User: The target is an SMI1/KNR4 family protein from Bacteroidota: MTIKYLQQLRDNPISYSKNNKELQFKIEGIPESEIQQLELTWNNGNLFPQVLKELLFLAGNFCYVCDYGPNDSQQEMQEWVREHLEDSNRSINRPFYAFDVWGGLNFLFIYLDEGDNPNVFQALPYCDDDDWIIPLTKTIQNIIEIGINRVKIGQNPY

The starting design is a 64-residue minibinder: MYERLRFLALQYFTIEEAEEIIEEFEKEYEELQKKNASKDELRKLRAAYYFKIKYLKEKKKKKN

Folding the sequences together gives this model.
């Protein structure tokens, strides 16, 4: 797969523990066939944005920047997020994909119909406010680069 | 899976503290696997420890 946006993640595949720099955590991707199954399930068979395909190919099984929560797979994470939306009586009425779940109650997502490197949104389904979706002024690429840079200076990536 | 929990614990705790948490998790998880626990039961245990780590991190942060 040609990498157009996430070169920094491709080129920085290993994170080290803050408390022990000999412990290494390497990104691990999912196969393209699994990405295609996710496209079928969550985007009606349409291609994902290129930046999302790159994230999944490079780090879909393990990523030191994105918090996939307690989920065992990308499919499980998408199901889990939708369970939380339903539980909180919220809905997102466009195809979307969550890529960082922050351990449960909030998540970061993109709309799947906003181009190849779209803006990121934060969902707060359990807040009491009608403004529970917050646009961030960042792309997945921006968020990944910030996390990588935090690791390079000895900080936690999230 | 264990790697994500280990990674998370090691971001916030010493190796000794993280090892205690992960050893406890591994024992319970292996017991559930031996009993042929459902995917939902296994997920619930993973989630319980994920939130335990997040809770303990916040408790430690408030002391400082």
């Amino acid at each position: 797969m040609t990498i157009k946006y996430l070169q920094q993640l491709r080129d920085n595949p290993i994170s080290y523990s803050k408390n022990n720099k000999e412990l290494q955590f390497k990104i691990e991707g999912i196969p393209e066939s699994e990405i295609q199954q996710l496209e079928l399930t969550w985007n009606n068979g349409n291609l994902f944005p290129q930046v999302l395909k790159e994230l999944l190919f490079l780090a879909g099984n393990f990523c030191y920047v994105c918090d996939y929560g307690p989920n065992d797979s990308q499919q499980e994470m998408q199901e889990w997020v939708r369970e939380h939306l339903e539980d909180s009586n919220r809905s997102i009425n466009r195809p979307f994909y969550a890529f960082d779940v922050w351990g449960g109650l909030n998540f970061l997502f993109i709309y799947l119909d906003e181009g190849d490197n779209p803006n990121v949104f934060q969902a707060l389904p359990y807040c009491d406010d009608d403004d529970w979706i917050i646009p961030l002024t960042k792309t997945i690429q921006n968020i990944i680069e910030i996390g990588i840079n935090r690791v390079k200076i000895g900080q936690n990536p999230y | 899976m264990y790697e994500r929990l280990r990674f998370l614990a090691l971001q916030y705790f010493t190796i000794e503290e993280a090892e205690e948490i992960i050893e406890e998790f591994e024992k319970e998880y292996e017991e559930l696997q031996k009993k042929n626990a459902s995917k939902d039961e296994l997920r619930k245990l993973r989630a319980a420890y994920y939130f335990k780590i997040k809770y303990l991190k916040e408790k430690k942060k408030k002391k400082n």

Where does it sit?

Expert: On a site made mostly of loops. The binder's first helix lies against target Phe25, Phe62, Tyr64 and Tyr158. Its third helix covers the target's Asp67 to Asp72 loop and reaches Glu76 and Glu83. All structures and outcomes here are computed rather than measured, so real binding may differ.

User: Should the M1I+R43L candidate bind worse than its parent sequence?

Expert: Yes, it is predicted to be worse. In the parent, binder Met1 rests on target Pro70, and binder Arg43 lies against target Glu76 and forms a salt bridge with Glu83. The candidate has no reliable pose. Removing a positive charge beside these acids may hurt, though M1I could also contribute.

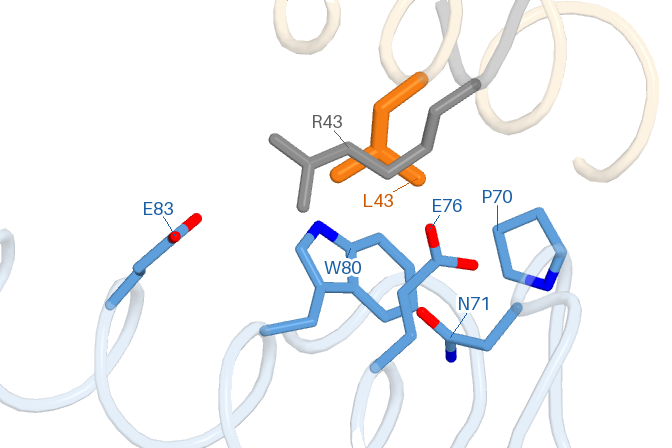
R43L near target Glu76 and Glu83, with the old side chain gray, the new one orange and target residues blue. Here and below, any dashes link polar atoms that lie close in one sampled model; the text follows the consensus of the predictions, so the two can differ.

User: With K54R, would binding get stronger?

Expert: No, predicted binding stays about the same. In the third helix, arginine preserves lysine's salt bridge to target Asp67. It also touches target Trp102, without evident benefit.

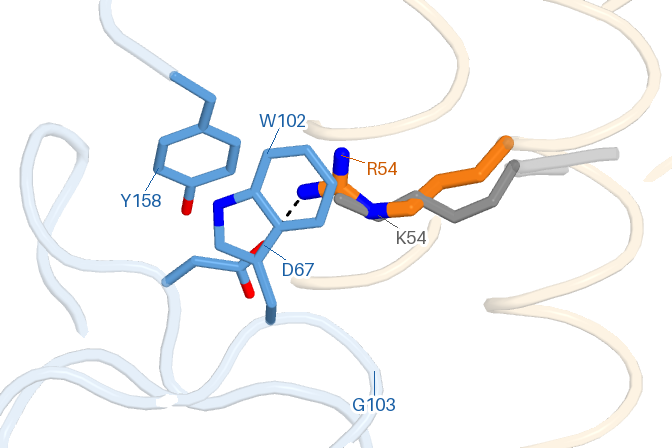
K54R with target Asp67 and Trp102.

User: Does F13L+R43K+A47V make a weaker binder?

Expert: Not weaker, just equivalent in the prediction. Binder Leu13 keeps a backbone hydrogen bond to target Asn19, and Val47 sits on target Pro70 as alanine does. Binder Lys43 shifts the salt bridge from target Glu83 to Glu76 and adds contacts with Asn71 and Trp80. The starting sequence remains the parent.

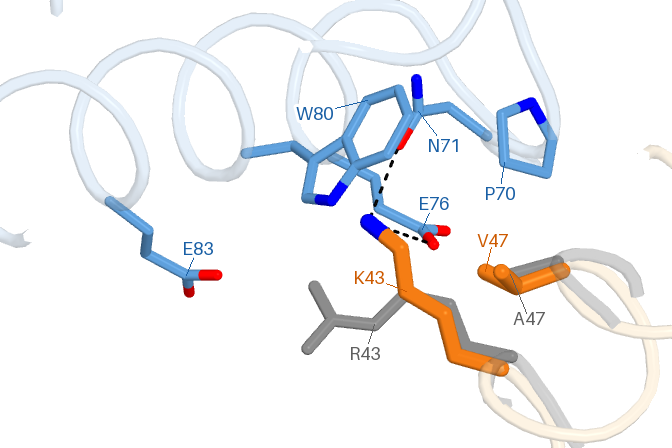
R43K and A47V with target Pro70, Glu76, Trp80 and Glu83.

User: Is Y12T affinity-enhancing, affinity-reducing or neutral?

Expert: Affinity-enhancing, as modelled, so it becomes the parent sequence. Tyr12, in the binder's first helix, only grazes target Asn19 and Asn156, and threonine grazes just Asn19. Elsewhere, binder Phe7 gains contact with target Pro157, and binder Phe51 with target Trp80. Shedding a bulky ring may let the helices settle better.

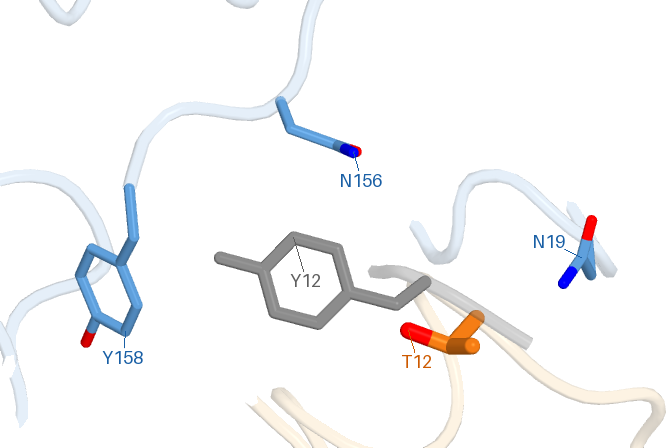
Y12T with target Asn19 and Asn156.

User: If R6Y+L10A+R46K were the only difference, would binding remain the same?

Expert: No, it is expected to decrease. Binder Tyr6 adds contact with target Leu23, but shortening binder Leu10 gives up its own contact there. Binder Lys46 keeps the salt bridge to target Asp72 while losing arginine's bridge to Glu76 and its hydrogen bond to the Pro70 backbone. Either loss could matter.

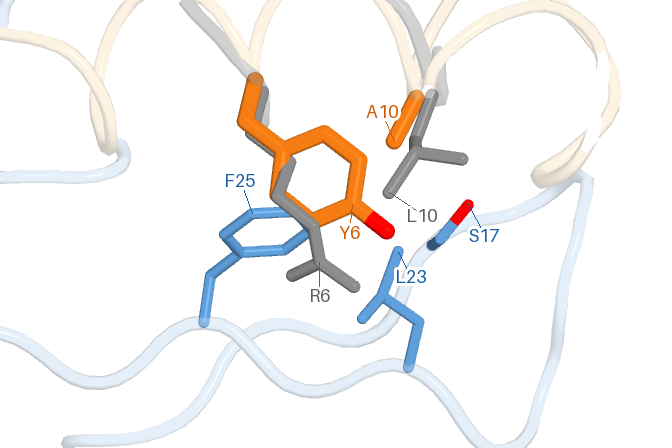
L10A and R6Y with target Leu23 and Phe25.

User: Should L5F+R6M bind worse than the parent?

Expert: No, it is predicted to bind better, and both mutations carry forward. Binder position 5 has no lasting target contact before or after. Binder Met6 replaces arginine against target Phe25, where an uncharged, greasy chain plausibly suits the ring. Binder Gln11 also gains contact with target Asn156, and binder Ala47 with target Trp80. Neither mutation can be credited alone.

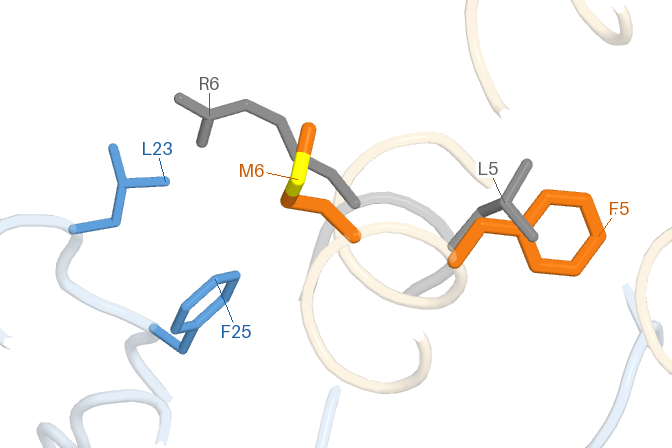
R6M and L5F with target Leu23 and Phe25.

User: Would F7H+L10G strengthen binding?

Expert: No, modelled binding weakens instead. Binder His7 stays against target Phe25, Phe62 and Tyr64, but trades phenylalanine's packing on Pro157 and Tyr158 for a hydrogen bond to Tyr158. Binder Gly10 has no side chain to cover target Phe25, and glycine may also loosen the first helix.

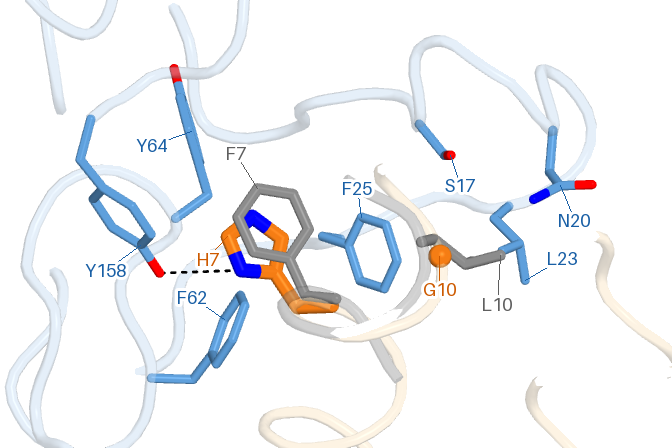
F7H and L10G with target Phe25, Phe62, Tyr64 and Tyr158.

User: Does F7H+R43K+K54L make a weaker binder?

Expert: Not weaker; far stronger in the prediction, and this becomes the parent sequence. Binder His7 fits among target Phe25, Phe62, Tyr64 and Tyr158, and its polar ring hydrogen-bonds to the Tyr64 backbone, which phenylalanine's ring cannot do. Binder Lys43 retains the salt bridge to target Glu83. Binder Leu54 packs against target Gly103, replacing a lysine that by now hardly reaches Asp67 or Gly103. The gain belongs to the three together.

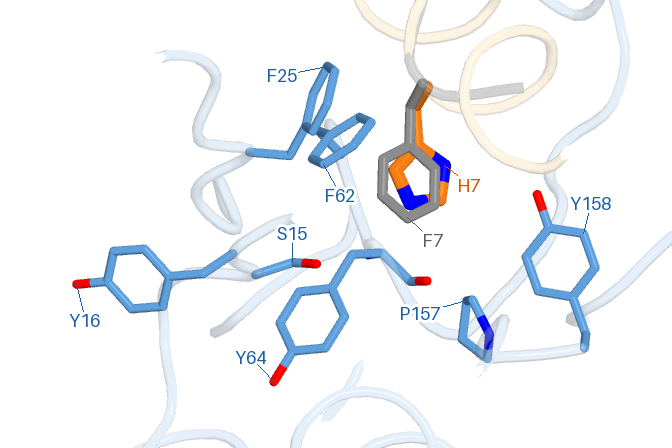
F7H with target Phe25, Phe62, Tyr64 and Tyr158.

User: How would you classify Y50K+F51I?

Expert: Strongly affinity-reducing, as computed, with no dependable pose. In the parent, binder Tyr50 hydrogen-bonds to target Asp67 and lies across Gly69, Pro70 and Gly104, while binder Phe51 meets target Trp80 and Gly104. Flat rings probably cover this glycine-rich surface better than lysine and isoleucine can.

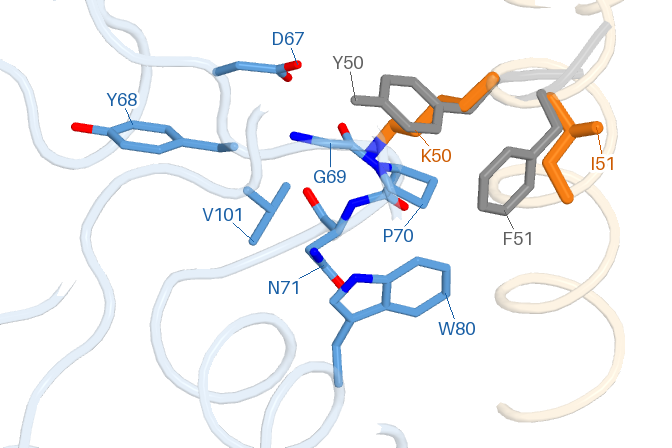
Y50K and F51I laid onto the parent's pose, with target Asp67, Gly69, Pro70 and Trp80.

User: With only A47V+Y55A changed, would binding remain the same?

Expert: Yes, predicted binding is about the same, and the parent stays. Binder Val47 touches target Pro70 and Trp80 just as alanine does, and binder position 55 makes no consistent contact with either side chain.

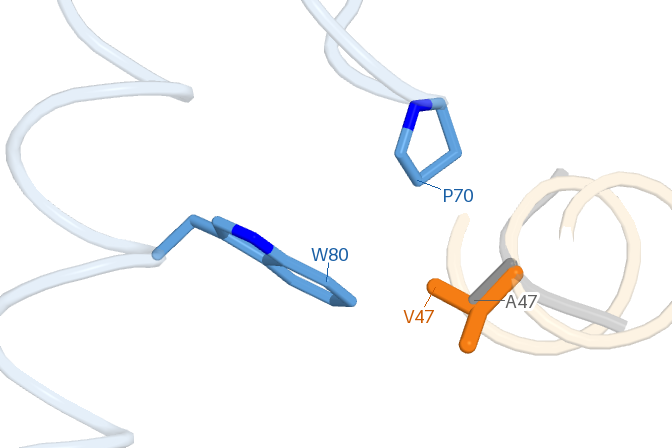
A47V with target Pro70 and Trp80.

User: Should R4I+L8Q+F51E bind worse than the parent?

Expert: Yes, it is expected to be far worse, and no trustworthy pose emerges. Binder Arg4 hydrogen-bonds to the backbone of target Asn61 and Asn71, which isoleucine's side chain cannot do. Glutamate at binder position 51 would replace the ring against target Trp80 with a negative charge, on an already acidic site. Binder Leu8 only brushes target Tyr158, so the other two mutations are likelier causes.

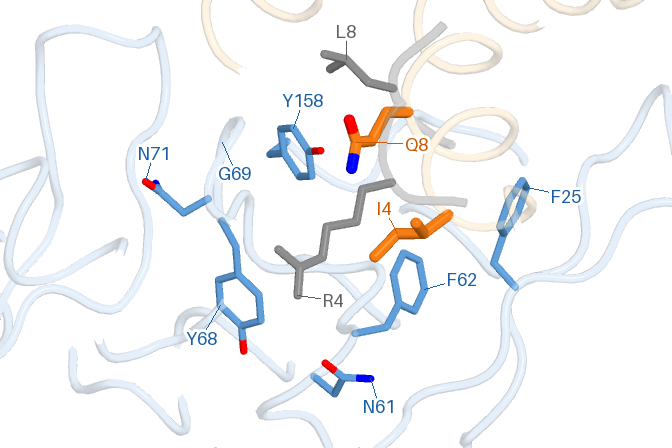
R4I and L8Q laid onto the parent's pose, with target Asn61, Asn71 and Tyr158.

User: Would L10G alone strengthen binding?

Expert: No, predicted binding weakens sharply. Binder Leu10 packs against target Leu23 and Phe25, whereas glycine offers only a backbone hydrogen bond to target Asn19. Binder Glu3 also loses target Phe25, and binder Ala47 loses target Trp80. This single mutation suggests that leucine's hydrophobic bulk, and perhaps its support of the helix, matters. It may also account for the F7H+L10G result.

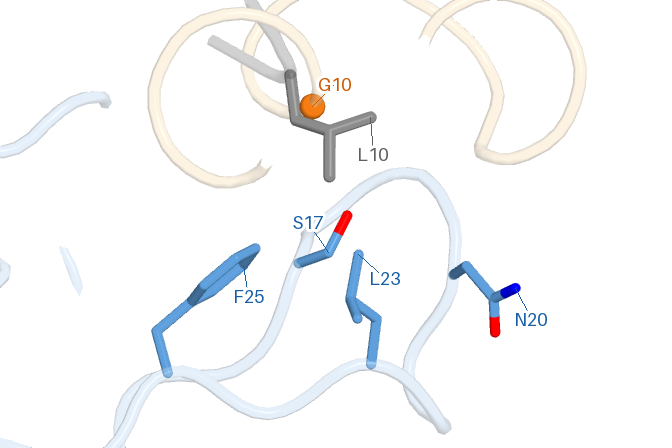
L10G with target Leu23 and Phe25.

User: Does F13L+A47V make a weaker binder?

Expert: Yes, a far weaker one in the prediction, with no convincing pose. Binder Phe13, in a loop, has no lasting target contact in this parent, and binder Ala47 sits against target Pro70 and Trp80. Both mutations appear in earlier neutral candidates, so the contacts don't explain this drop.

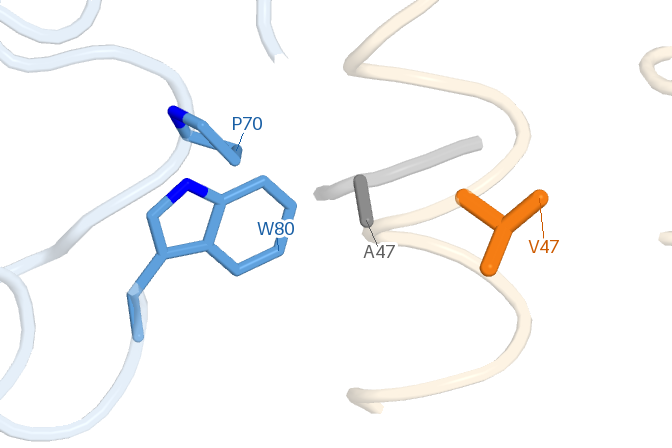
A47V laid onto the parent's pose, with target Pro70 and Trp80.

User: Is M6K+Q11V+I15T enhancing, reducing or neutral?

Expert: Strongly affinity-reducing, as modelled. Binder Lys6 loses methionine's contact with target Phe25. Binder Val11 keeps the backbone hydrogen bond to target Asn156 and the contact with Tyr158, but no longer packs against Asn156. Binder Thr15 gains a hydrogen bond to the target's Asn19 backbone, while binder Glu3 comes away from target Phe25 and Phe62. Poorer coverage of those rings is a plausible cause.

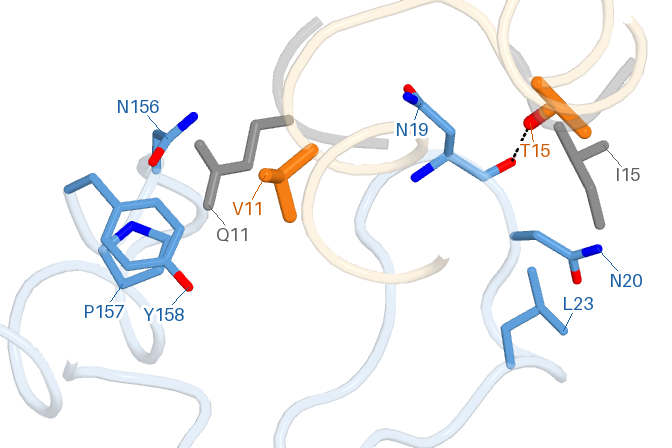
Q11V and I15T with target Asn19, Asn156 and Tyr158.

User: If M6L+E31A were the only difference, would binding remain the same?

Expert: Yes, it is expected to stay about level, so the parent is kept. Binder Leu6 takes over methionine's contact with target Phe25, suggesting that either hydrophobic chain serves. Position 31, in the binder's second helix, has no regular target contact either way.

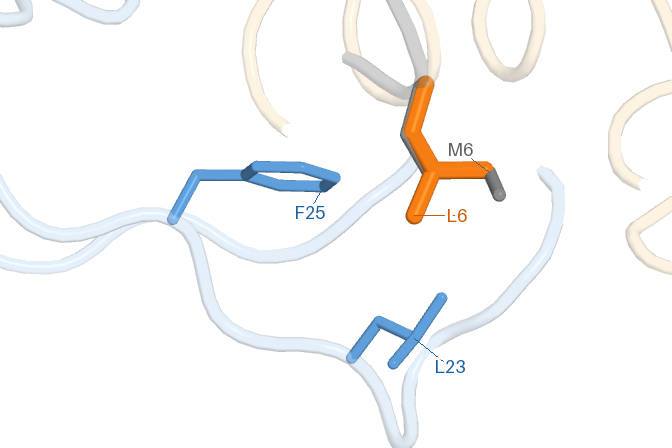
M6L with target Leu23 and Phe25.

User: Should K39D+A47V bind worse than the parent?

Expert: Yes, it is predicted to be far worse, without a reliable pose. Binder Lys39 makes no persistent contact, but reversing its charge might repel the acidic site or unsettle the third helix. Valine at binder position 47, beside target Pro70 and Trp80, is tolerated in some combinations, so the cause remains uncertain.

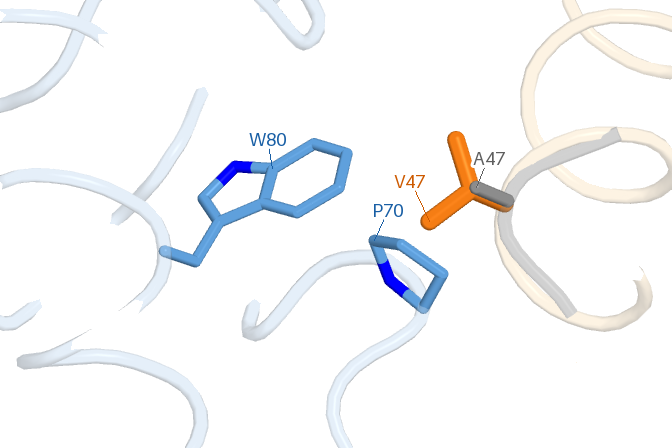
A47V laid onto the parent's pose, with target Pro70 and Trp80.

User: Which design comes out best?

Expert: The one carrying L5F+R6M+F7H+Y12T+R43K+K54L. It is predicted to bind far better than the start, with a confidently modelled interface.

Its sequence is: MYERFMHLALQTFTIEEAEEIIEEFEKEYEELQKKNASKDELKKLRAAYYFKILYLKEKKKKKN

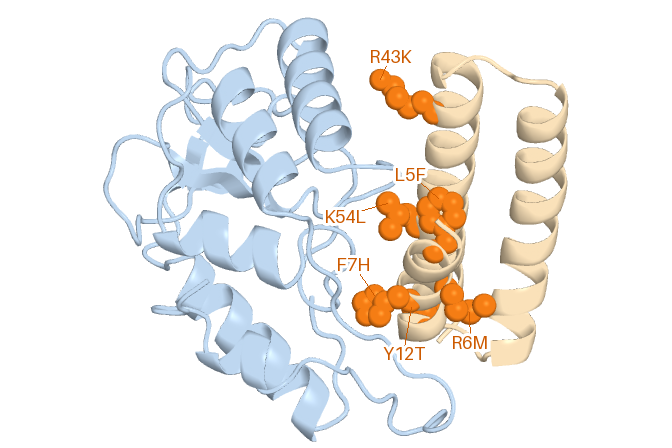
The final complex, with the target pale blue, the binder pale orange and side chains that differ from the start as orange spheres.

User: What does this target want from a binder?

Expert: On the binder's first helix, the predictions favor covering the target's aromatic patch: methionine or leucine at 6 against Phe25, histidine at 7 reaching the Tyr64 backbone, and leucine at 10 against Leu23 and Phe25. They also favor keeping binder Arg4 and Gln11 for their target contacts, with threonine over tyrosine at 12.

On the third helix, they favor positive side chains at 43 and 46 facing target Glu83 and Glu76, aromatic rings at 50 and 51 over the target's glycine-rich loops and Trp80, and leucine at 54 against target Gly103. Alanine is the safer choice at 47, since valine brings no evident gain.

They disfavor glycine at 10 most clearly. The other warnings, like most of these preferences, rest on combined mutations: avoid lysine at 6, losing the rings at 50 and 51, and removing positive charge or adding negative charge along the third helix where it nears the target's acids.